# Design review: an antibody Fv against a Dorea longicatena GGDEF domain-containing protein

A loop proline marked this site on a GGDEF domain-containing protein from Dorea longicatena. Alongside it lay a tyrosine-rich helical patch and a charged helix running into a loop aspartate.

Target: MRVFFYVKIYAFLSVSINHVEYFKGKYGMLYTENILRKGVQIFQKSTKEDVKICRVSENIFYFWLMESVELEIYIQQLKEAFRKKGEEEDLPFSFSNGIVI

Starting Fv: VH: DVQLQESGPSLVKPSQTLSLTCSVTGDVSNVNRLSWIRKFPGNRLEYMGYVNFDGSTIYNPSLKSRISITRDTSKNQYYLDLNSVTTEDTATYYCANFSLKYWGQGTLVTVSA VL: DIVLTQSPATLSVTPGNSVSLSCRASQSVSSFLHWYQQKSHESPRLLIKFATTRESGIPSRFSGSGSGTDFTLSINSVETEDFGMYFCQQSSSTPKTFGGGTKLEIK

Predicted complex (target, then binder):
Amino acid sequence: MRVFFYVKIYAFLSVSINHVEYFKGKYGMLYTENILRKGVQIFQKSTKEDVKICRVSENIFYFWLMESVELEIYIQQLKEAFRKKGEEEDLPFSFSNGIVI
Amino acid sequence: DVQLQESGPSLVKPSQTLSLTCSVTGDVSNVNRLSWIRKFPGNRLEYMGYVNFDGSTIYNPSLKSRISITRDTSKNQYYLDLNSVTTEDTATYYCANFSLKYWGQGTLVTVSA
Amino acid sequence: DIVLTQSPATLSVTPGNSVSLSCRASQSVSSFLHWYQQKSHESPRLLIKFATTRESGIPSRFSGSGSGTDFTLSINSVETEDFGMYFCQQSSSTPKTFGGGTKLEIK
């Protein structure tokens, strides 16, 4: 008999990196891929055992957050990281998010 | 490797519109959003606002109805219009990128009758 | 608007000595606090971004510290080329604001 795992998911977060179609149209695919890579790097640095991330499209990511994660603080930290990176690179770098608890 | 330069009149009469141009040369891809800043006599700096990559603008509320920041992306030029000036608008005007890393040399504008 | 209060207003120093310049924010700016140098007849020069990160090309004698509301720019072994005005600037809240400046002058 196999032991099954109990996974307690507290919240579901969808994250969409903004302005992707605008950048593709104006600057092309390579520029846009570099922008998306910078976003992925921020998400990777934010990943811990209690946060699981899945990329579901070019610019859309789903986050599964365990009960131990302070959701509003986590989202604020991600937004701050994007603001900081956007200022460093002089890019309008942001994301939109949705939450299901 | 990017250069910003302000140009425009150095003397403007009260009640007129102050109009300045910021020209961007060199590696223009480093300037996607353009800010205007001014420095008053006495070393007080004021952030005036910026124009975004899509042409939208954010202005300092202190200037809201008097300020207009626009751009011509084909010329890599950005424009500041400040309406209804008074002697209190006498300042050195700078353009800079959004992160305020690259600055123009500044241009002194005196508002005097 | 977030008010940035810099102290002292003027700081006289003999070259070779170290100094610290203070910037205090009226509310938290997190790490979105930046330091600029401006010499006479020049444009502001970015020294430290995000409270602690030295901009490329800035000498290592410049360092920044702090978070939230209290920030410090430190200059180890001041050189004669360092004198001029120093401004802090916050980008946490719109509008961006600057401190009133500290004048660093040779004693």

All structures and binding effects here were computed and would need experimental confirmation. Numbering runs sequentially along each chain. Binder residues are labelled heavy or light, and all others belong to the target.

At the start, heavy Phe53 rested against His19, Tyr22 and Pro92, while heavy Arg33 formed a salt bridge with Asp90. The light chain followed the charged helix from Glu80 to Glu88.

## Heavy N97P, light F32Y and light S92R

Together, these changes rendered the binder more potent in the prediction. Light Tyr32 kept the ring's packing against Glu80, Arg83 and Lys84 and added a hydrogen bond to Glu80. Light Arg92 paired with that same acid, although it lay near the positive Arg83. In CDR-H3, heavy Pro97 settled against Asp90, which the asparagine had only grazed.

Nearby, heavy Ser99 gained a backbone hydrogen bond to Asp90, and heavy Arg33 traded its salt bridge for a bond to the Gly86 backbone. No single change could be credited, and all three entered the working design.

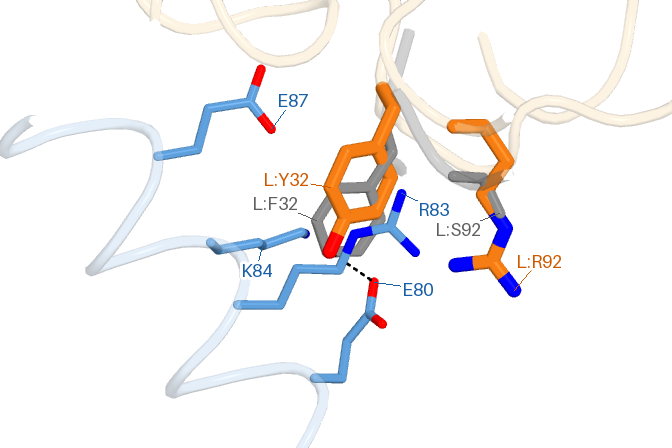
Light F32Y and S92R beside Glu80, Arg83 and Lys84, with old side chains gray, new ones orange and target residues blue. Here and below, any dashes link polar atoms that lie close in one sampled model; the text goes by what most predictions agree on, which may be fewer bonds.

## Heavy N32D, heavy F53D and light R92Y

Predicted binding was greatly weakened relative to the working design. The mutant could not be placed reliably, so its contacts were unknown. Heavy Asn32 had bonded to Tyr27 and the Asp90 backbone, heavy Phe53 had covered the aromatic patch, and light Arg92 had paired with Glu80. Aspartates plausibly suited neither the neighborhood of Asp90 nor a surface of rings.

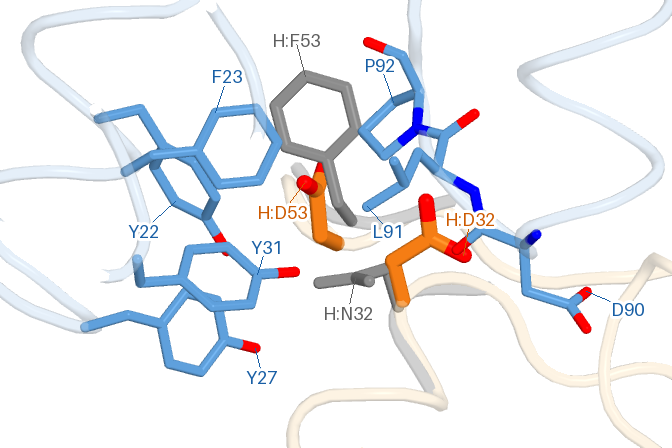
Heavy N32D and F53D laid onto the earlier pose, near Tyr22, Tyr27, Asp90 and Pro92.

## Heavy S29T, heavy P97N and light Y32F

When evaluated, this combination hurt modelled binding. Heavy Thr29 still touched Tyr31 but lost serine's backbone bond to it and its packing against Tyr27. Light Phe32, lacking a hydroxyl, let go of Glu80. Heavy Asn97 still met Asp90, but the backbone bond from heavy Ser99 disappeared. Undoing earlier gains probably contributed.

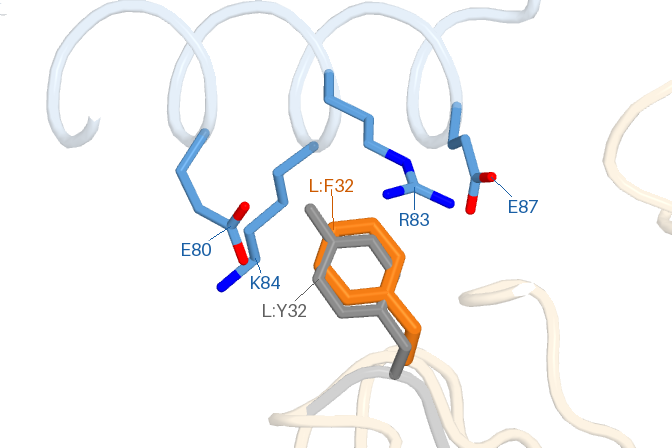
Light Y32F beside Glu80, Arg83 and Lys84.

## Heavy S29F, heavy P97Y and light S31Y

Predicted affinity went sharply down for this mutant, and no trustworthy complex emerged. Large rings replaced compact residues at heavy 29, facing Tyr27 and Tyr31, at heavy 97, facing Asp90, and at light 31, near Lys84. Crowding was a possible cause.

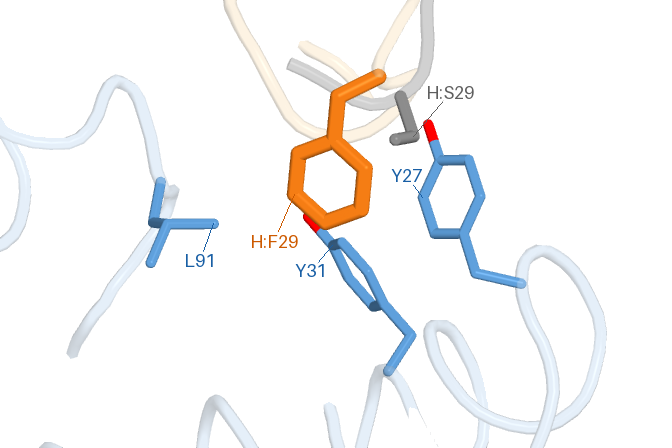
Heavy S29F superimposed on the earlier pose, near Tyr27, Tyr31 and Leu91.

## Light S31E and light Y32H

This pair made the binder less potent in the model. Light Glu31 gained a salt bridge to Lys84, which serine had scarcely reached. Light His32 kept the Glu80 hydrogen bond but packed only against Lys84, and light Lys49 lost its bridge to Glu88. Those losses may have outweighed the new charge pair.

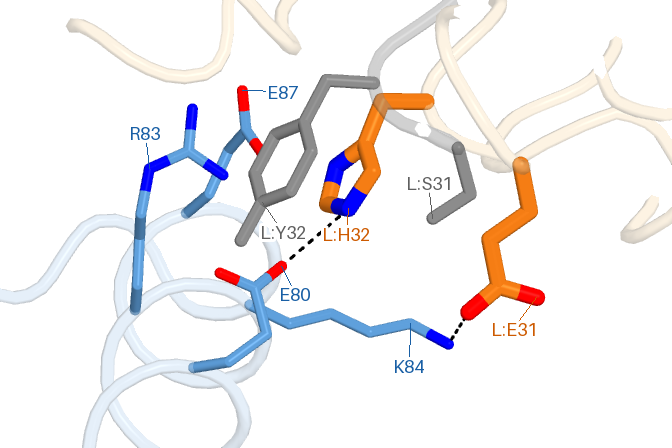
Light Y32H and S31E beside Glu80, Arg83 and Lys84.

## Heavy F53L and heavy S99I

The computed call for these changes was much weaker binding, with no dependable pose. Leucine removed the ring that had met His19, Tyr22 and Pro92. Isoleucine removed the hydroxyl of heavy Ser99, which had bonded to Asp90. Either loss could have mattered.

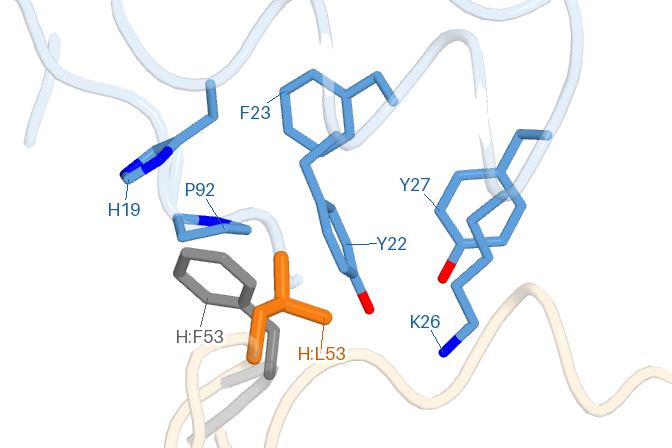
Heavy F53L near His19, Tyr22, Phe23 and Pro92.

## Heavy N32P and light S31D

These changes helped predicted binding. Heavy Pro32 gave up asparagine's hydrogen bonds to Tyr27 and the Asp90 backbone but stayed against Pro92. Light Asp31 turned a glancing contact with Lys84 into a salt bridge.

Proline may have stiffened CDR-H1, and the acid complemented the lysine. Glutamate had made the same bridge in a poorer mutant, though there light Tyr32 had also been replaced. Both changes joined the working design.

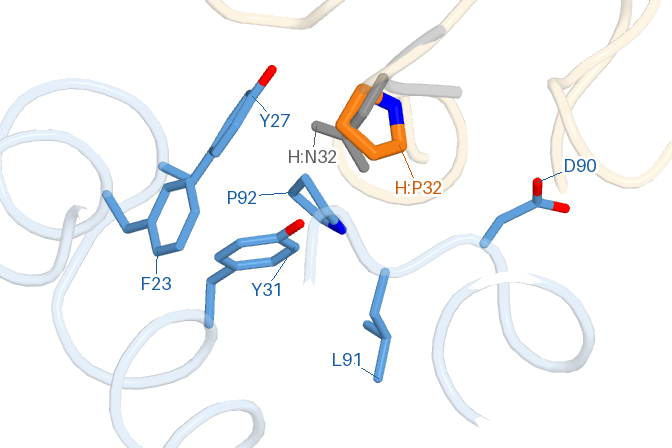
Heavy N32P near Tyr27, Asp90 and Pro92.

## Heavy R33M, heavy F53Q and heavy D54Y

Computed affinity fell steeply with this trio. Heavy Met33 touched Pro92 but lacked arginine's bonds to the Gly86 and Leu91 backbones. Heavy Gln53 kept Tyr22 and Pro92 while losing His19 and Phe23. Heavy Tyr54 reached His19 and Tyr22, where aspartate had made no lasting contact, but this apparently fell short of compensating.

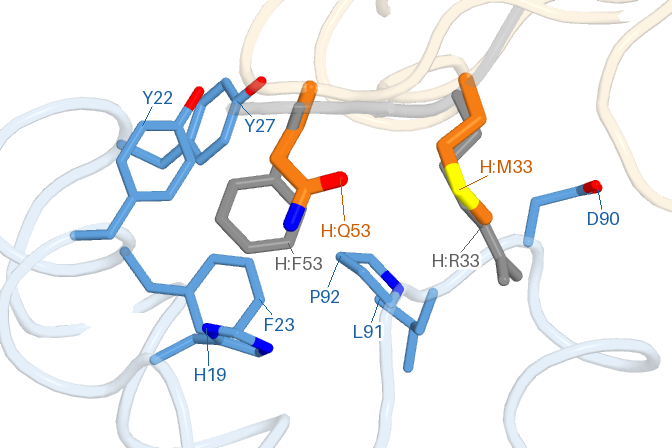
Heavy F53Q and R33M near His19, Tyr22, Leu91 and Pro92.

## Heavy P97N and light H34K

These changes left the binder less potent by prediction. Heavy Asn97 added a hydrogen bond to Asp90, and heavy Arg33 bridged to that acid. Light Lys34 paired with Glu87, which histidine had hardly touched, and so did light Lys96. However, heavy Ser99 lost its bonds to Asp90, suggesting that the geometry there mattered more than extra salt bridges.

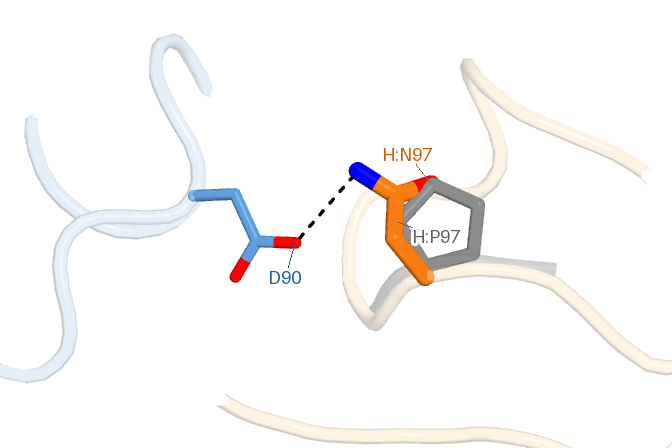
Heavy P97N beside Asp90.

## Heavy R33N and light S91L

Modelled binding was far weaker than for the working design. The shorter heavy Asn33 lost the Gly86 and Leu91 backbone bonds and found no stable partner. Light Leu91 kept its backbone bond to Arg83 but offered Glu87 hydrocarbon in place of a hydrogen bond, probably a poor trade beside a carboxylate. Heavy Ser29 also left Tyr27 and Tyr31.

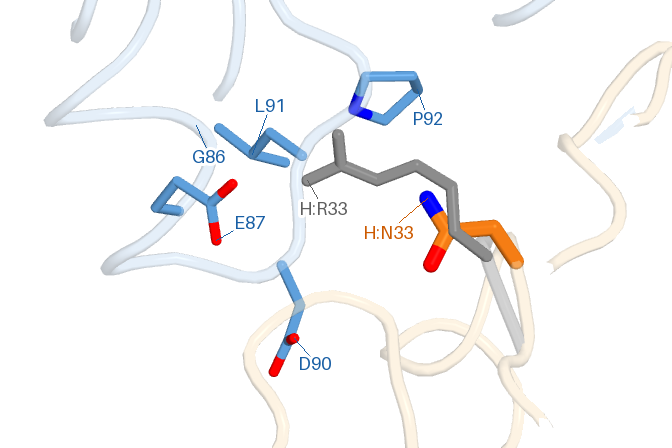
Heavy R33N near Gly86, Asp90 and Leu91.

## Heavy R33V and light F50W

On evaluation, this pair hurt computed binding. Light Trp50 covered Lys84, Glu87 and Glu88, as phenylalanine had, whereas heavy Val33 lost steady contact with the target. The missing arginine bonds were the likelier cause, although tryptophan was not tested alone.

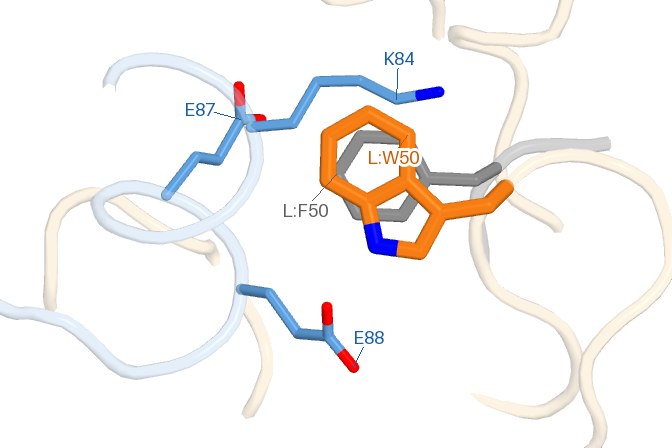
Light F50W beside Lys84, Glu87 and Glu88.

## Heavy F53L and light K49R

Expected affinity dropped sharply for this mutant. Light Arg49, in the framework, preserved the Glu88 salt bridge and added packing. Heavy Leu53 kept Tyr22 and Phe23 and reached Tyr27, but lost His19 and Pro92. A branched side chain seemed unable to span the patch as the flat ring had.

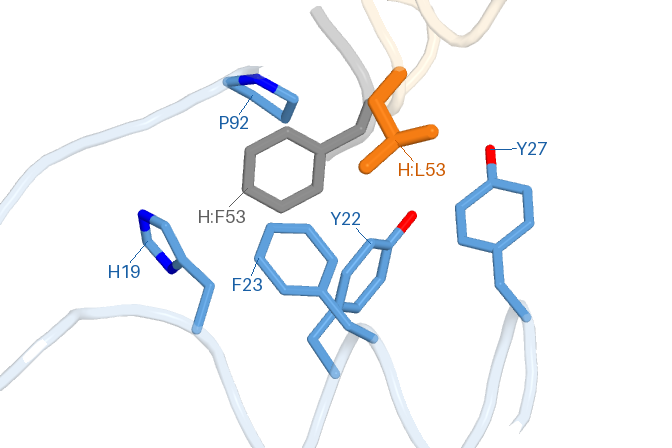
Heavy F53L among His19, Tyr22, Phe23, Tyr27 and Pro92.

## Heavy P97L and heavy F98I

These changes rendered the binder far less potent in the prediction. Heavy Leu97 only brushed Asp90. Heavy Ile98 kept its backbone bond to Asp90, but its packing moved from Glu87 to Glu89 and Asp90. CDR-H1 also lost contacts with Tyr27, Gly86 and Pro92, suggesting that reshaping CDR-H3 disturbed its neighbor.

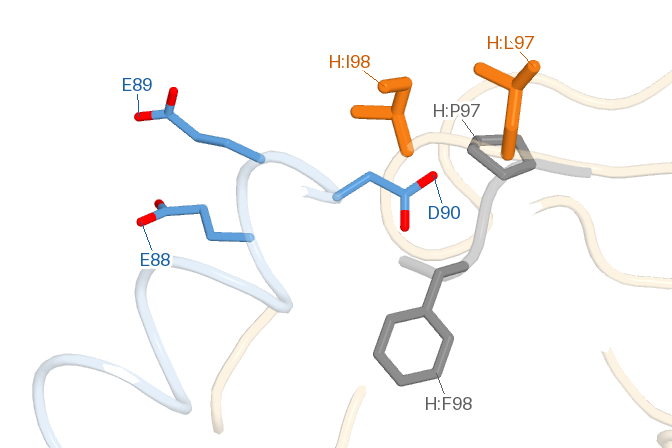
Heavy F98I and P97L near Glu88, Glu89 and Asp90, with the old binder laid onto the new pose.

## Heavy F98Y and light S91D

The prediction for this pair was greatly weakened binding. Light Asp91 replaced a hydrogen bond to Glu87 with a nearby negative charge, a likely source of repulsion. Heavy Tyr98 lost phenylalanine's packing against Glu87 and its backbone bond to Asp90.

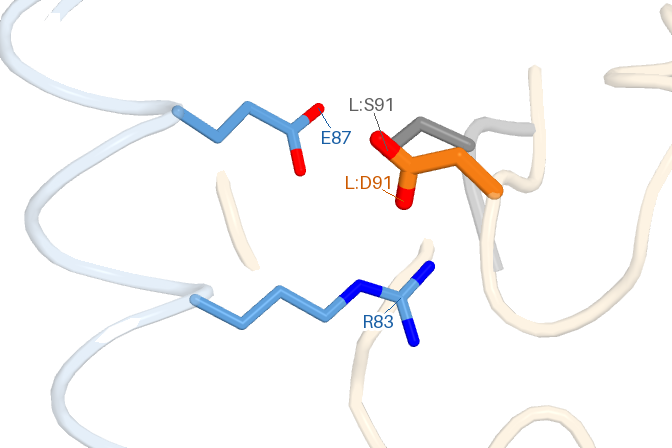
Light S91D beside Arg83 and Glu87.

## Heavy F53Y, heavy F98K and light R92N

This combination badly hurt modelled binding. Heavy Tyr53 kept the ring's packing and added hydrogen bonds to His19 and Tyr22. Heavy Lys98 exchanged packing against Glu87 for a salt bridge. Meanwhile, light Asn92 lost the Glu80 bridge and light Ser91 lost its Glu87 bond. These mixed contacts did not explain so large a decline.

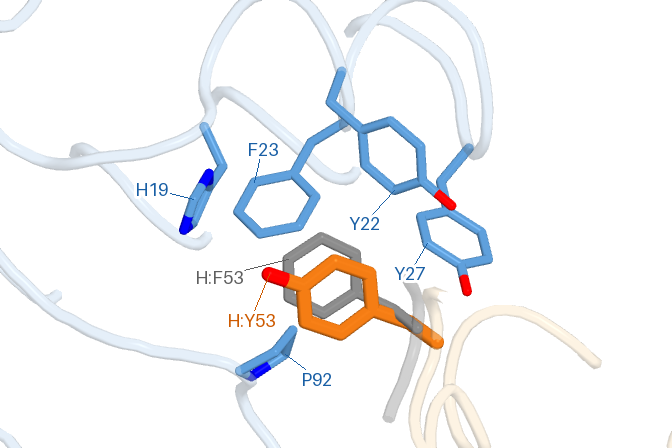
Heavy F53Y among His19, Tyr22, Phe23 and Pro92.

## Heavy S29E, heavy F98Q and light R92K

Predicted affinity went down with these changes. Heavy Glu29 and light Lys92 reproduced their predecessors' contacts. Heavy Gln98 kept the backbone bond to Asp90 but no longer lay against Glu87, which pointed tentatively to the missing ring.

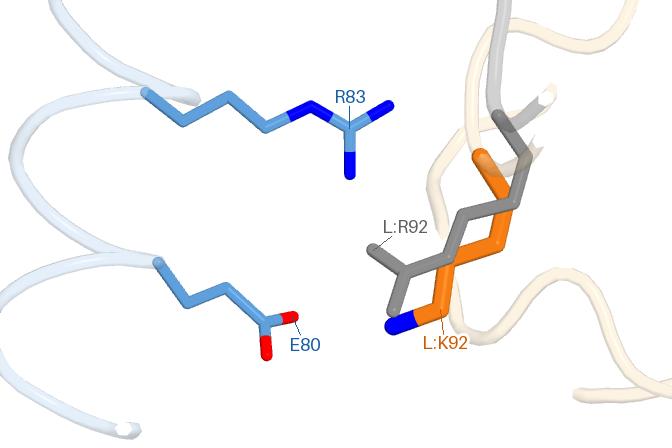
Light R92K beside Glu80 and Arg83.

## Heavy P32N and light R92F

This pair made the binder less potent in the calculation. Heavy Asn32 stayed against Pro92 and added hydrogen bonds to Tyr27 and Tyr31. Light Phe92 kept the backbone bond to Arg83 but lost the bridge to Glu80, which now lay close to light Asp31. Heavy Phe98 also left Glu87. A poorer charge balance around Glu80 may have contributed.

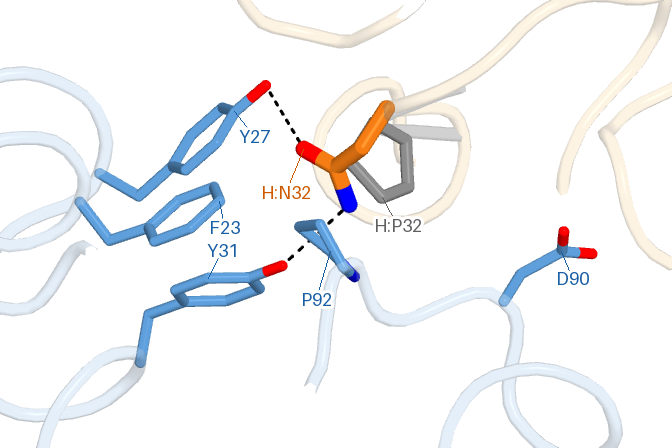
Heavy P32N near Tyr27, Tyr31 and Pro92.

## The final design and what the predictions favored

The best design carried heavy N32P and N97P with light S31D, F32Y and S92R. Its predicted binding was far better than that of the starting Fv, and its interface was modelled with moderate confidence.

Final Fv: VH: DVQLQESGPSLVKPSQTLSLTCSVTGDVSNVPRLSWIRKFPGNRLEYMGYVNFDGSTIYNPSLKSRISITRDTSKNQYYLDLNSVTTEDTATYYCAPFSLKYWGQGTLVTVSA VL: DIVLTQSPATLSVTPGNSVSLSCRASQSVSDYLHWYQQKSHESPRLLIKFATTRESGIPSRFSGSGSGTDFTLSINSVETEDFGMYFCQQSRSTPKTFGGGTKLEIK

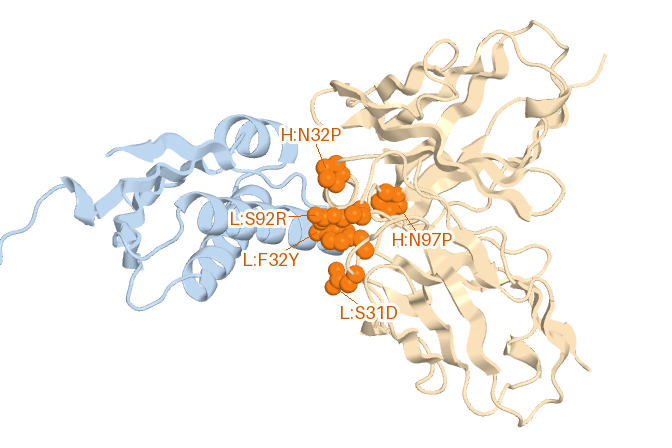
The final complex, with the target pale blue, the binder pale orange and side chains that differ from the start as orange spheres.

Every mutant combined changes, so preferences at single positions remained inferences. On the heavy chain, the predictions favored phenylalanine at 53 across His19, Tyr22, Phe23 and Pro92, and arginine at 33 as a long hydrogen-bond donor to the Gly86 and Leu91 backbones. They also favored prolines at heavy 32 and 97, a small serine at heavy 29, heavy Phe98 against Glu87, and the hydroxyl of heavy Ser99 at Asp90.

Along the charged helix, the predictions favored rings flanked by complementary polar groups. Light Tyr32 and light Phe50 supplied the packing. Light Arg92 paired with Glu80, light Asp31 with Lys84 and light Lys49 with Glu88, while light Ser91 hydrogen-bonded to Glu87.

The predictions disfavored mutants that shortened heavy Arg33, replaced heavy Phe53 or heavy Phe98 even with tyrosine, enlarged heavy Pro97, removed the positive charge at light 92, or set an acid beside Glu87. Added hydrogen bonds and salt bridges often accompanied weaker predicted binding, so each new contact had to be weighed against those it displaced.